# Reading the interface between a minibinder and a cysteine methyltransferase

The target is a cysteine methyltransferase from Actinomycetes.

Target sequence: MTGPSADVDEAVFDAVEAIPPGRVSTYGAIGRLVGVGPRRVARALSQGGAAVPWYRVVRADGTAAEPVRVRQLELLASEGVPVRGNRVDLAAVGWPDPGR

Starting binder sequence: MLEKLEKIAEKALETGDYNKAINEAADLFDEEFGEEEEDEKSELNNFFIDFLLFLQLLKEKKKLGISKKELKKIYKKYKKKAKKLFKRIIKKQ

Modelled complex:
């Protein structure tokens, strides 16, 4: 039986895996889908997120997290995500689509 | 706070238990700053995210092919940013 912490981790992984290729979400947006804050999302991804498209999750301002920035932006560019400097255009590629 | 986070990272490098370090860092942030605000653009949340991904980077360094020299550069840059942020947070209190 997994504990409550492991249940949250799995929910975060499922939500991140649902992000379509070429789309990008934020730690806060994933948190809202799961019912937790952005810090909890980051904790889950840092512990076990290597198996999911963790690189499709950026900070709320559209920037990649600093330690992984180069690699994250390269992966996003390979999926056709427009990247300007260190920032993605969340209005264009943000998921879930707030304009839907 | 910065000294405690540095000790957590150093211990993780020494023991190899990065998941424990991630949990300790998360607990430290909750203890020091309380329950998360919903402000997605919070500088504190951004710092927390960067720190946890830095610990993940340490965990995955062999797989990623990242040199010790490169890791040291990333750590120094991150530490400098953290110092400025905490200095500002302390002044607000």
């Amino acid at each position: 039986m997994t504990g409550p912490s492991a249940d949250v981790d799995e929910a975060v992984f499922d939500a991140v895996e649902a992000i379509p290729p070429g789309r990008v979400s934020t730690y806060g947006a994933i948190g809202r889908l799961v019912g937790v804050g952005p810090r909890r999302v980051a904790r889950a991804l840092s512990q076990g997120g290597a198996a999911v498209p963790w690189y499709r999750v950026v900070r709320a301002d559209g920037t990649a997290a600093e330690p992984v920035r180069v690699r994250q932006l390269e992966l996003l560019a390979s999926e056709g995500v427009p990247v300007r400097g260190n920032r993605v255009d969340l209005a264009a590629v943000g998921w879930p689509d707030p304009g839907r | 706070m910065l000294e405690k986070l540095e000790k957590i990272a150093e211990k993780a490098l020494e023991t190899g238990d990065y998941n424990k370090a991630i949990n300790e860092a998360a607990d430290l942030f909750d203890e020091e700053f309380g329950e998360e605000e919903e402000d997605e653009k919070s500088e504190l949340n951004n710092f927390f995210i960067d720190f946890l991904l830095f610990l993940q980077l340490l965990k995955e360094k062999k797989k990623l092919g990242i040199s010790k020299k490169e890791l040291k550069k990333i750590y120094k840059k991150y530490k400098k940013k953290a110092k400025k942020l905490f200095k500002r947070i302390i002044k607000k209190q």

Every structure here, and every gain, loss or tie, is computed rather than measured.

## The polar contacts and the middle of helix 3

Predicted binding after K81N, in binder helix 4, remains comparable to that of the starting design. The lysine forms a salt bridge with target E66, and the asparagine hydrogen-bonds to the same residue, so a neutral polar partner seems sufficient. The starting design remains the incumbent, the best design so far and the basis of the next candidate.

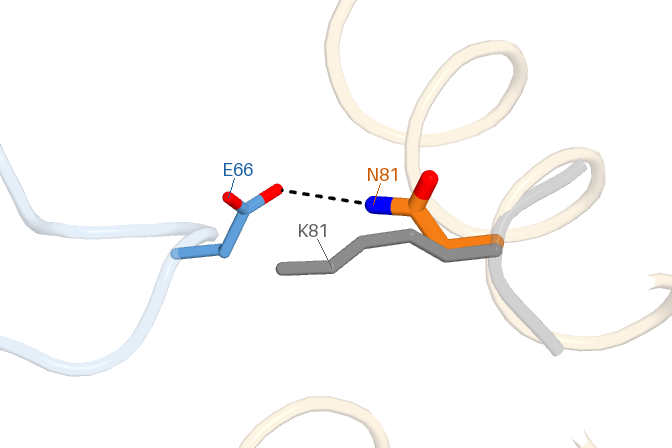
Binder edit K81N beside target E66, with the old side chain gray, the new one orange and the target blue. Each close-up shows one of several predicted models, with close polar atoms joined by dashes; the discussion ignores those that don't recur across predictions.

When it comes to N23A and D30E in helix 2, with Q56H in helix 3, predicted binding stays about where it was. The binder gives up N23's hydrogen bonds to target R43 and Q47, and D30's salt bridge to target R39. Meanwhile, H56 hydrogen-bonds to the backbone of target S46 and reaches target A50. Losses and gains may cancel, and the incumbent stands.

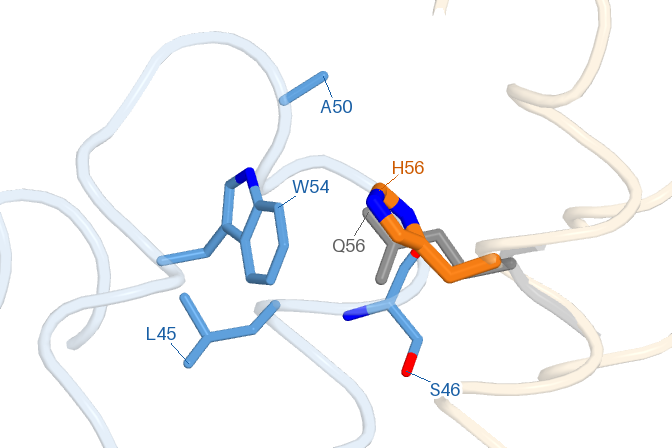
Binder edit Q56H with target L45, S46, A50 and W54.

As for D50N, in helix 3, the binder is predicted to end up binding worse. Asparagine is nearly the same shape as aspartate and keeps the hydrogen bond to the backbone of target E66. Being neutral, however, it loses the salt bridge to target R59, which suggests that the charge matters. D50 stays.

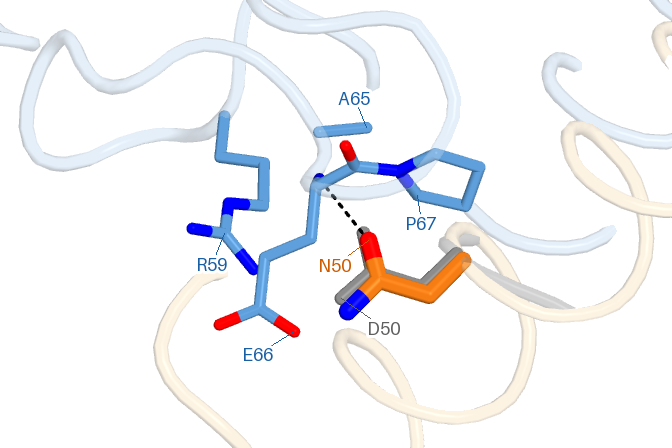
Binder edit D50N with target R59, A65, E66 and P67.

Modelled binding after A26V, N45R and D50S deteriorates sharply. In the incumbent, binder A26 lies against target R43, and binder N45 against target R39. This candidate cannot be placed reliably on the target, so its contacts are unknown. Losing D50's salt bridge and bringing a positive charge near target R39 are both plausible causes. None of the edits is kept.

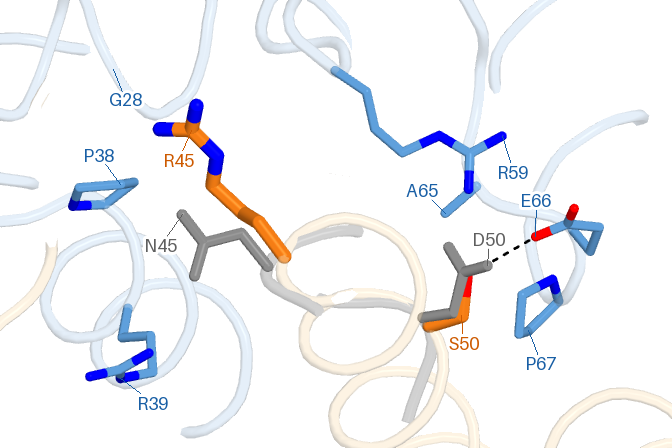
Binder edits D50S and N45R, with target residues including P38, R39, R59 and E66.

With I49M, in helix 3, predicted binding gets worse. Both side chains rest against target Y27 and A42, so the contacts do not explain the drop. Perhaps the branched isoleucine fits this spot more snugly than flexible methionine. The incumbent keeps I49.

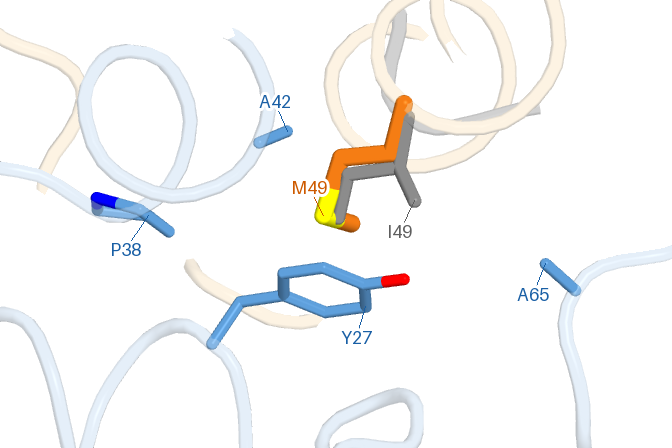
Binder edit I49M with target Y27, P38, A42 and A65.

As for E37I, D50R and Q56Y, the binder is expected to bind far worse, and the candidate is dropped. No dependable model of the complex emerges. Binder E37, in a loop, only grazes target P38 in the incumbent, whereas D50 pairs with target R59. Turning that attraction into repulsion is the likeliest cause, although the edits cannot be separated.

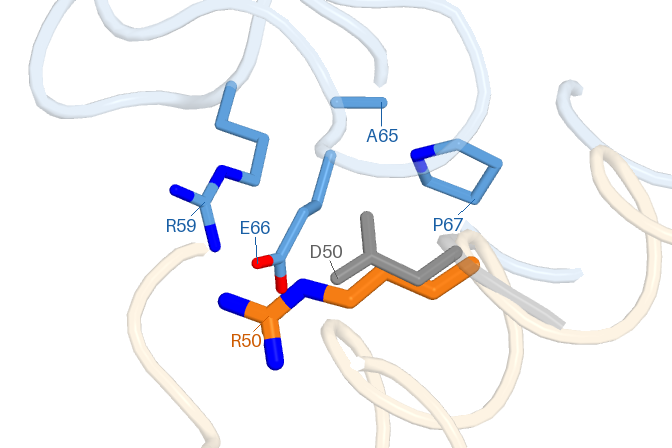
Binder edit D50R with target R59, A65, E66 and P67.

## Around target S46, W54 and R39

Predicted binding after Q56M alone improves. Glutamine lies against target S46; methionine keeps that contact and also reaches target W54. Its flexible, nonpolar side chain plausibly suits the tryptophan ring better than an amide does. Nearby, binder L53 now meets target Y27, and binder E60 meets target A50. This candidate becomes the incumbent.

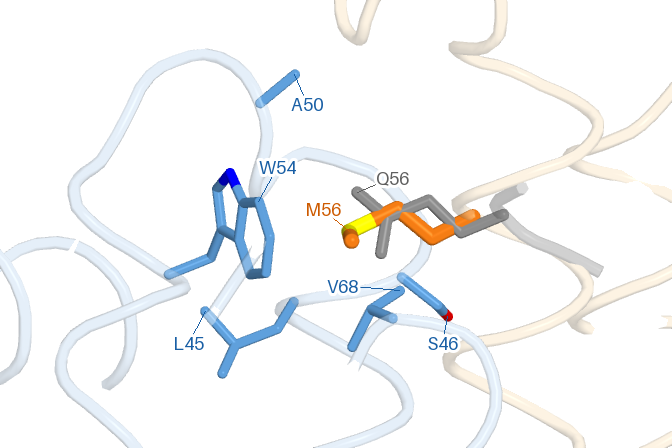
Binder edit Q56M with target L45, S46, A50, W54 and V68.

Now, when it comes to I22V, E36N and L64M, computed binding holds about level. In helix 2, valine keeps isoleucine's contacts with target S46 and Q47 and adds target R43. Loop position 36 only brushes target R39 either way. Binder M64 still meets target W54, trading a backbone hydrogen bond with target R71 for contact with target V68. These modest swaps seem tolerated, but are not carried forward.

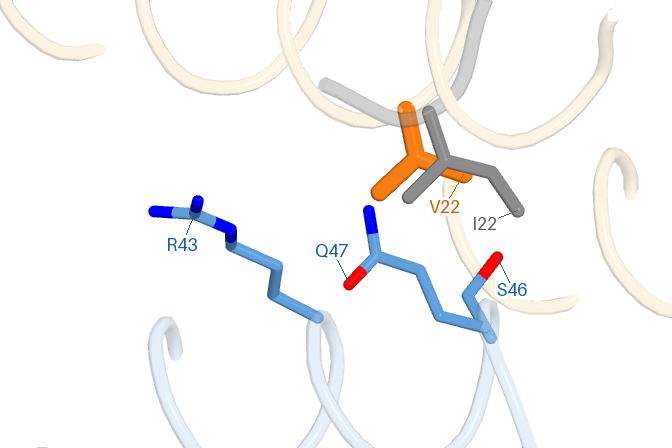
Binder edit I22V with target R43, S46 and Q47.

As for F29W, I49W and M56S, the binder ends up far worse in predicted binding, with no trustworthy placement on the target. Tryptophan may be too bulky for I49's place against target Y27 and A42, and serine is probably too short to reach target W54. Binder F29's contact with target R39 could also suffer. The cause is unresolved, and the incumbent stands.

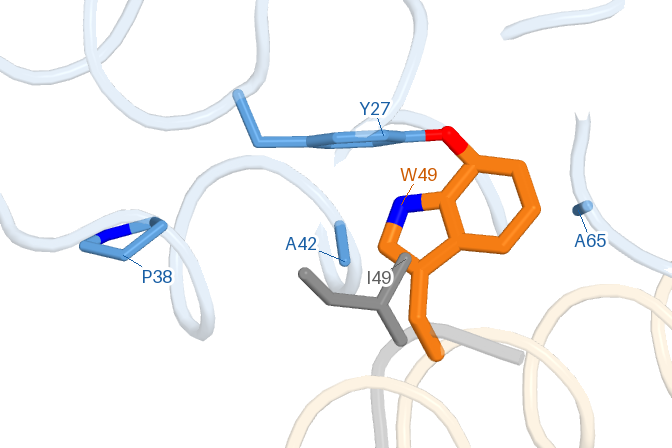
Binder edit I49W with target Y27, P38, A42 and A65.

Modelled binding after N46W, in helix 3, remains comparable. Tryptophan keeps asparagine's contact with target R59 and extends to target D61. There appears to be room for a large ring, but little reward for laying it against these charged residues. N46 stays.

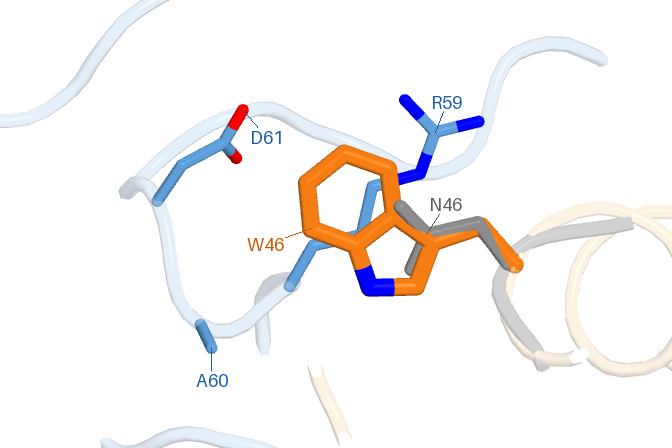
Binder edit N46W with target R59, A60 and D61.

With F29R, in helix 2, predicted binding stays about where it was. Like phenylalanine, the arginine lies along target R39, although it brings like charges together. Nearby acidic binder residues such as D30 may soften the repulsion. The incumbent keeps F29.

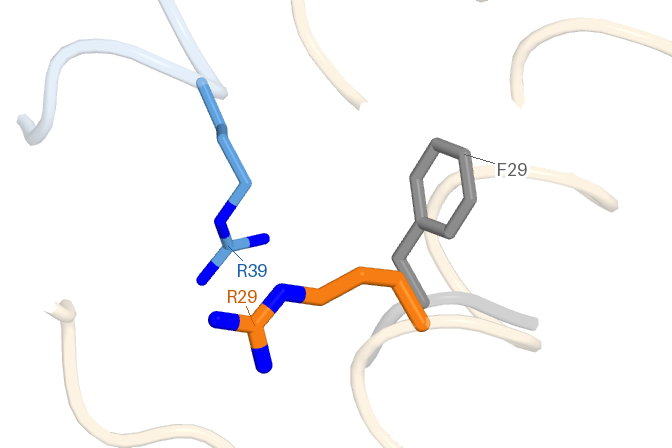
Binder edit F29R with target R39.

As for N45T, L52F and L57Y, all in helix 3, the binder is predicted to end up binding better. Threonine settles against target P38, which asparagine only skims. Phenylalanine keeps leucine's contacts with target A42 and R43 and adds target S46. Tyrosine lies against target W54 and V68, where L57 makes only glancing contact with target P67 and V68.

Binder M56 also reaches target L45, and target Q47 gains a hydrogen bond from binder K59 while losing one from binder N23. Fuller packing along the helix probably explains the gain, though no single edit can claim it. All three pass into the new incumbent.

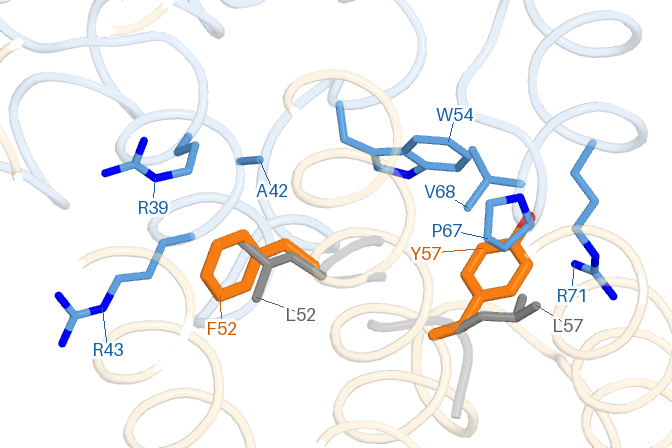
Binder edits L52F and L57Y, with target residues including A42, R43, W54 and V68.

## The rim and the central patch

Computed binding after K63L, late in helix 3, remains comparable. Both lysine and leucine touch target A50, suggesting that this small nonpolar contact does not depend on the charge. The edit is not kept.

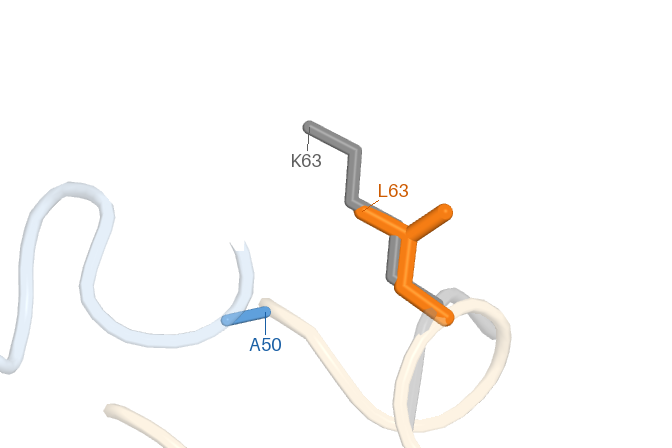
Binder edit K63L with target A50.

When it comes to F33W, in helix 2, expected binding is about unchanged. Phenylalanine rests on target R39, whereas the larger tryptophan hardly meets it. That contact apparently contributes little, and the incumbent stands.

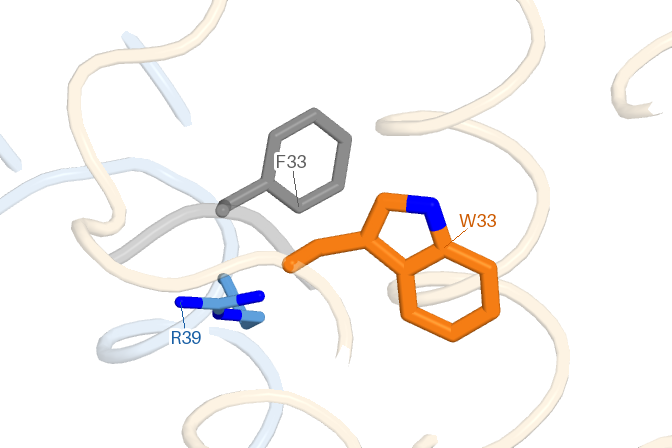
Binder edit F33W with target R39.

As for L85E, in helix 4, the binder ends up with better predicted binding. Neither residue makes a lasting contact with the target, and elsewhere binder E38 loses touch with target G37, so the contacts do not explain the gain. The added negative charge might suit the arginine-rich target surface from a distance, or affect the binder's own fold. L85E is carried into the new incumbent.

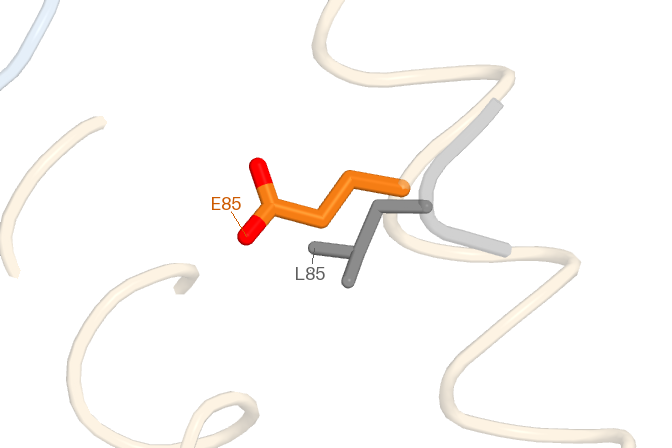
Binder edit L85E, with no target residue close enough to be drawn.

Predicted binding after I22K, in helix 2, deteriorates. Isoleucine sits against target S46 and Q47. Lysine hydrogen-bonds to target Q47, as does binder N19, but leaves target S46. Since valine keeps both contacts in an earlier, neutral candidate, compact nonpolar packing seems more useful here than extra hydrogen bonding. I22 stays.

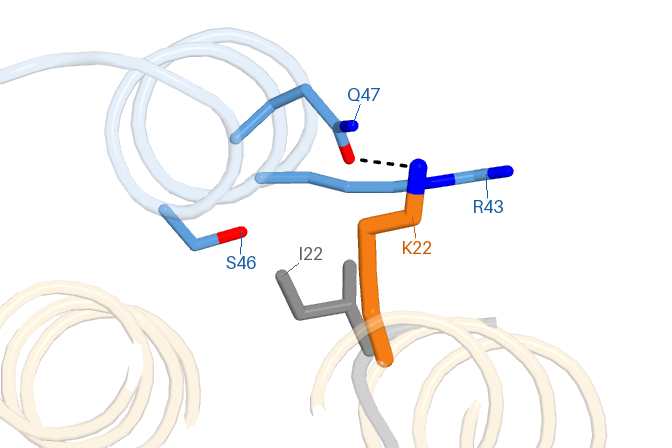
Binder edit I22K with target R43, S46 and Q47.

With L53Y, in the middle of helix 3, modelled binding gets much worse. Leucine nestles among target Y27, A42, A65 and V68. Tyrosine keeps these neighbours, adds target S46 and W54, and hydrogen-bonds to target Y27. Yet binder D50 loses contact with target A65, and binder Y78 with target P67. The larger, more polar ring may overfill the pocket and displace nearby packing, so a side chain that touches more need not fit better. L53 stays.

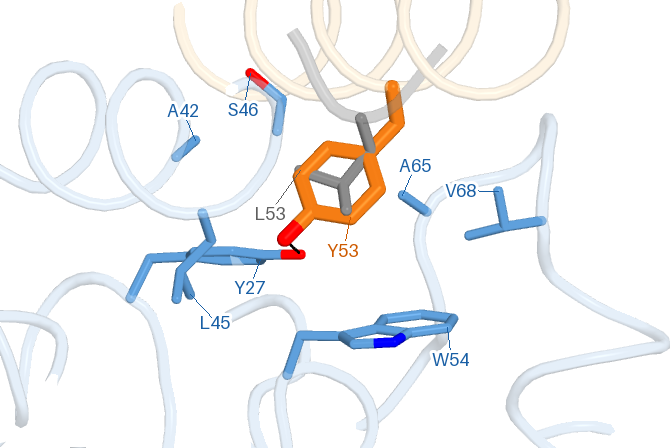
Binder edit L53Y, with target residues including Y27, A42, W54, A65 and V68.

As for E36D, in the loop after helix 2, the binder is expected to bind about as well as before. Glutamate has no stable partner in the incumbent. Aspartate tucks against target G37, P38 and R39 and hydrogen-bonds to the backbone of target R39 and R40. The cost of ordering a loop and shedding water may offset these contacts. The edit is not kept.

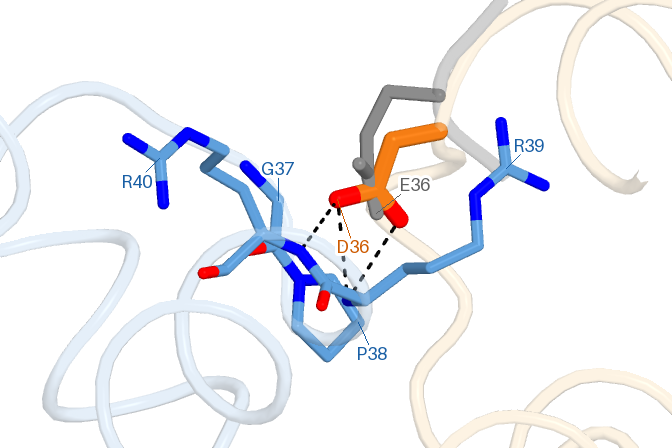
Binder edit E36D with target G37, P38, R39 and R40.

Predicted binding after E60R, in helix 3, deteriorates. Both side chains touch target A50, so the contacts offer no explanation. Reversing the charge may be unfavorable opposite a surface with so many arginines. The incumbent keeps E60.

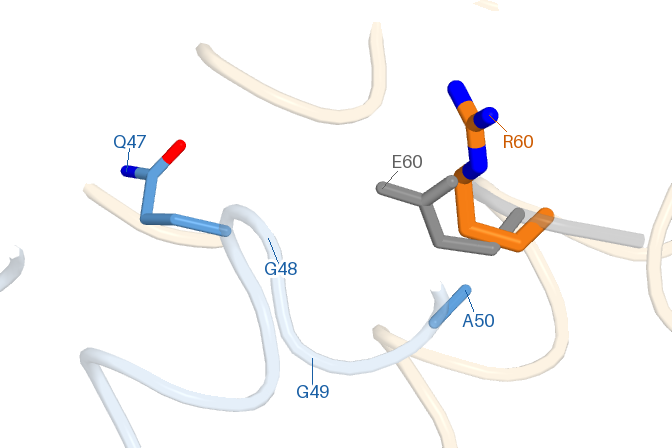
Binder edit E60R with target Q47, G48, G49 and A50.

## The whole interface

The best design overall carries N45T, L52F, Q56M, L57Y and L85E. It is predicted to bind far better than the starting design, and its interface is modelled with confidence.

Final binder sequence: MLEKLEKIAEKALETGDYNKAINEAADLFDEEFGEEEEDEKSELTNFFIDFFLFLMYLKEKKKLGISKKELKKIYKKYKKKAKKEFKRIIKKQ

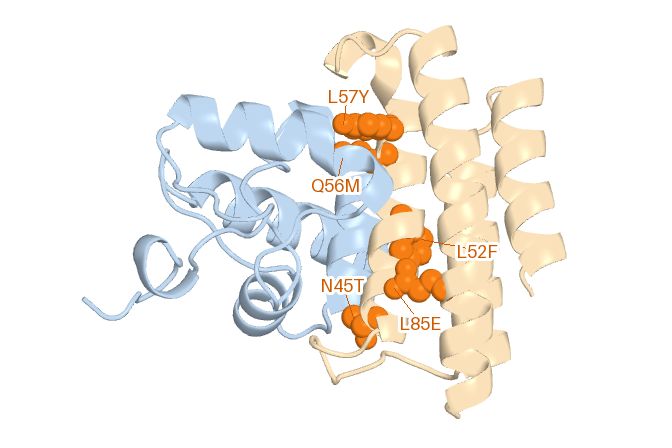
The final complex, with the target pale blue, the binder pale orange and the side chains that differ from the start as orange spheres.

The predictions favor a binder whose helix 3 lays closely fitted, largely nonpolar side chains across the target. They prefer isoleucine at binder position 49 and leucine at 53, against target Y27 and A42, and methionine at 56, reaching target W54. Binder T45, F52 and Y57 are favored as a group. On helix 2, a branched nonpolar residue at 22 suits target S46 and Q47.

Around this packing, the predictions favor acidic residues. The clearest case is binder D50, paired with target R59. Glutamate is also preferred to arginine at 60 and to leucine at 85, for less certain reasons. Binder D30, E40 and E70 form modelled salt bridges with target R39, R32 and R71, respectively, though none is tested alone. Binder positions 29, 33, 36, 46, 63 and 81 each accept a substitution with little predicted effect.

The changes to avoid, by these predictions, are removing the charge at binder position 50, putting a longer or bulkier side chain at 49 or 53, and placing a positive charge at 22 or 60.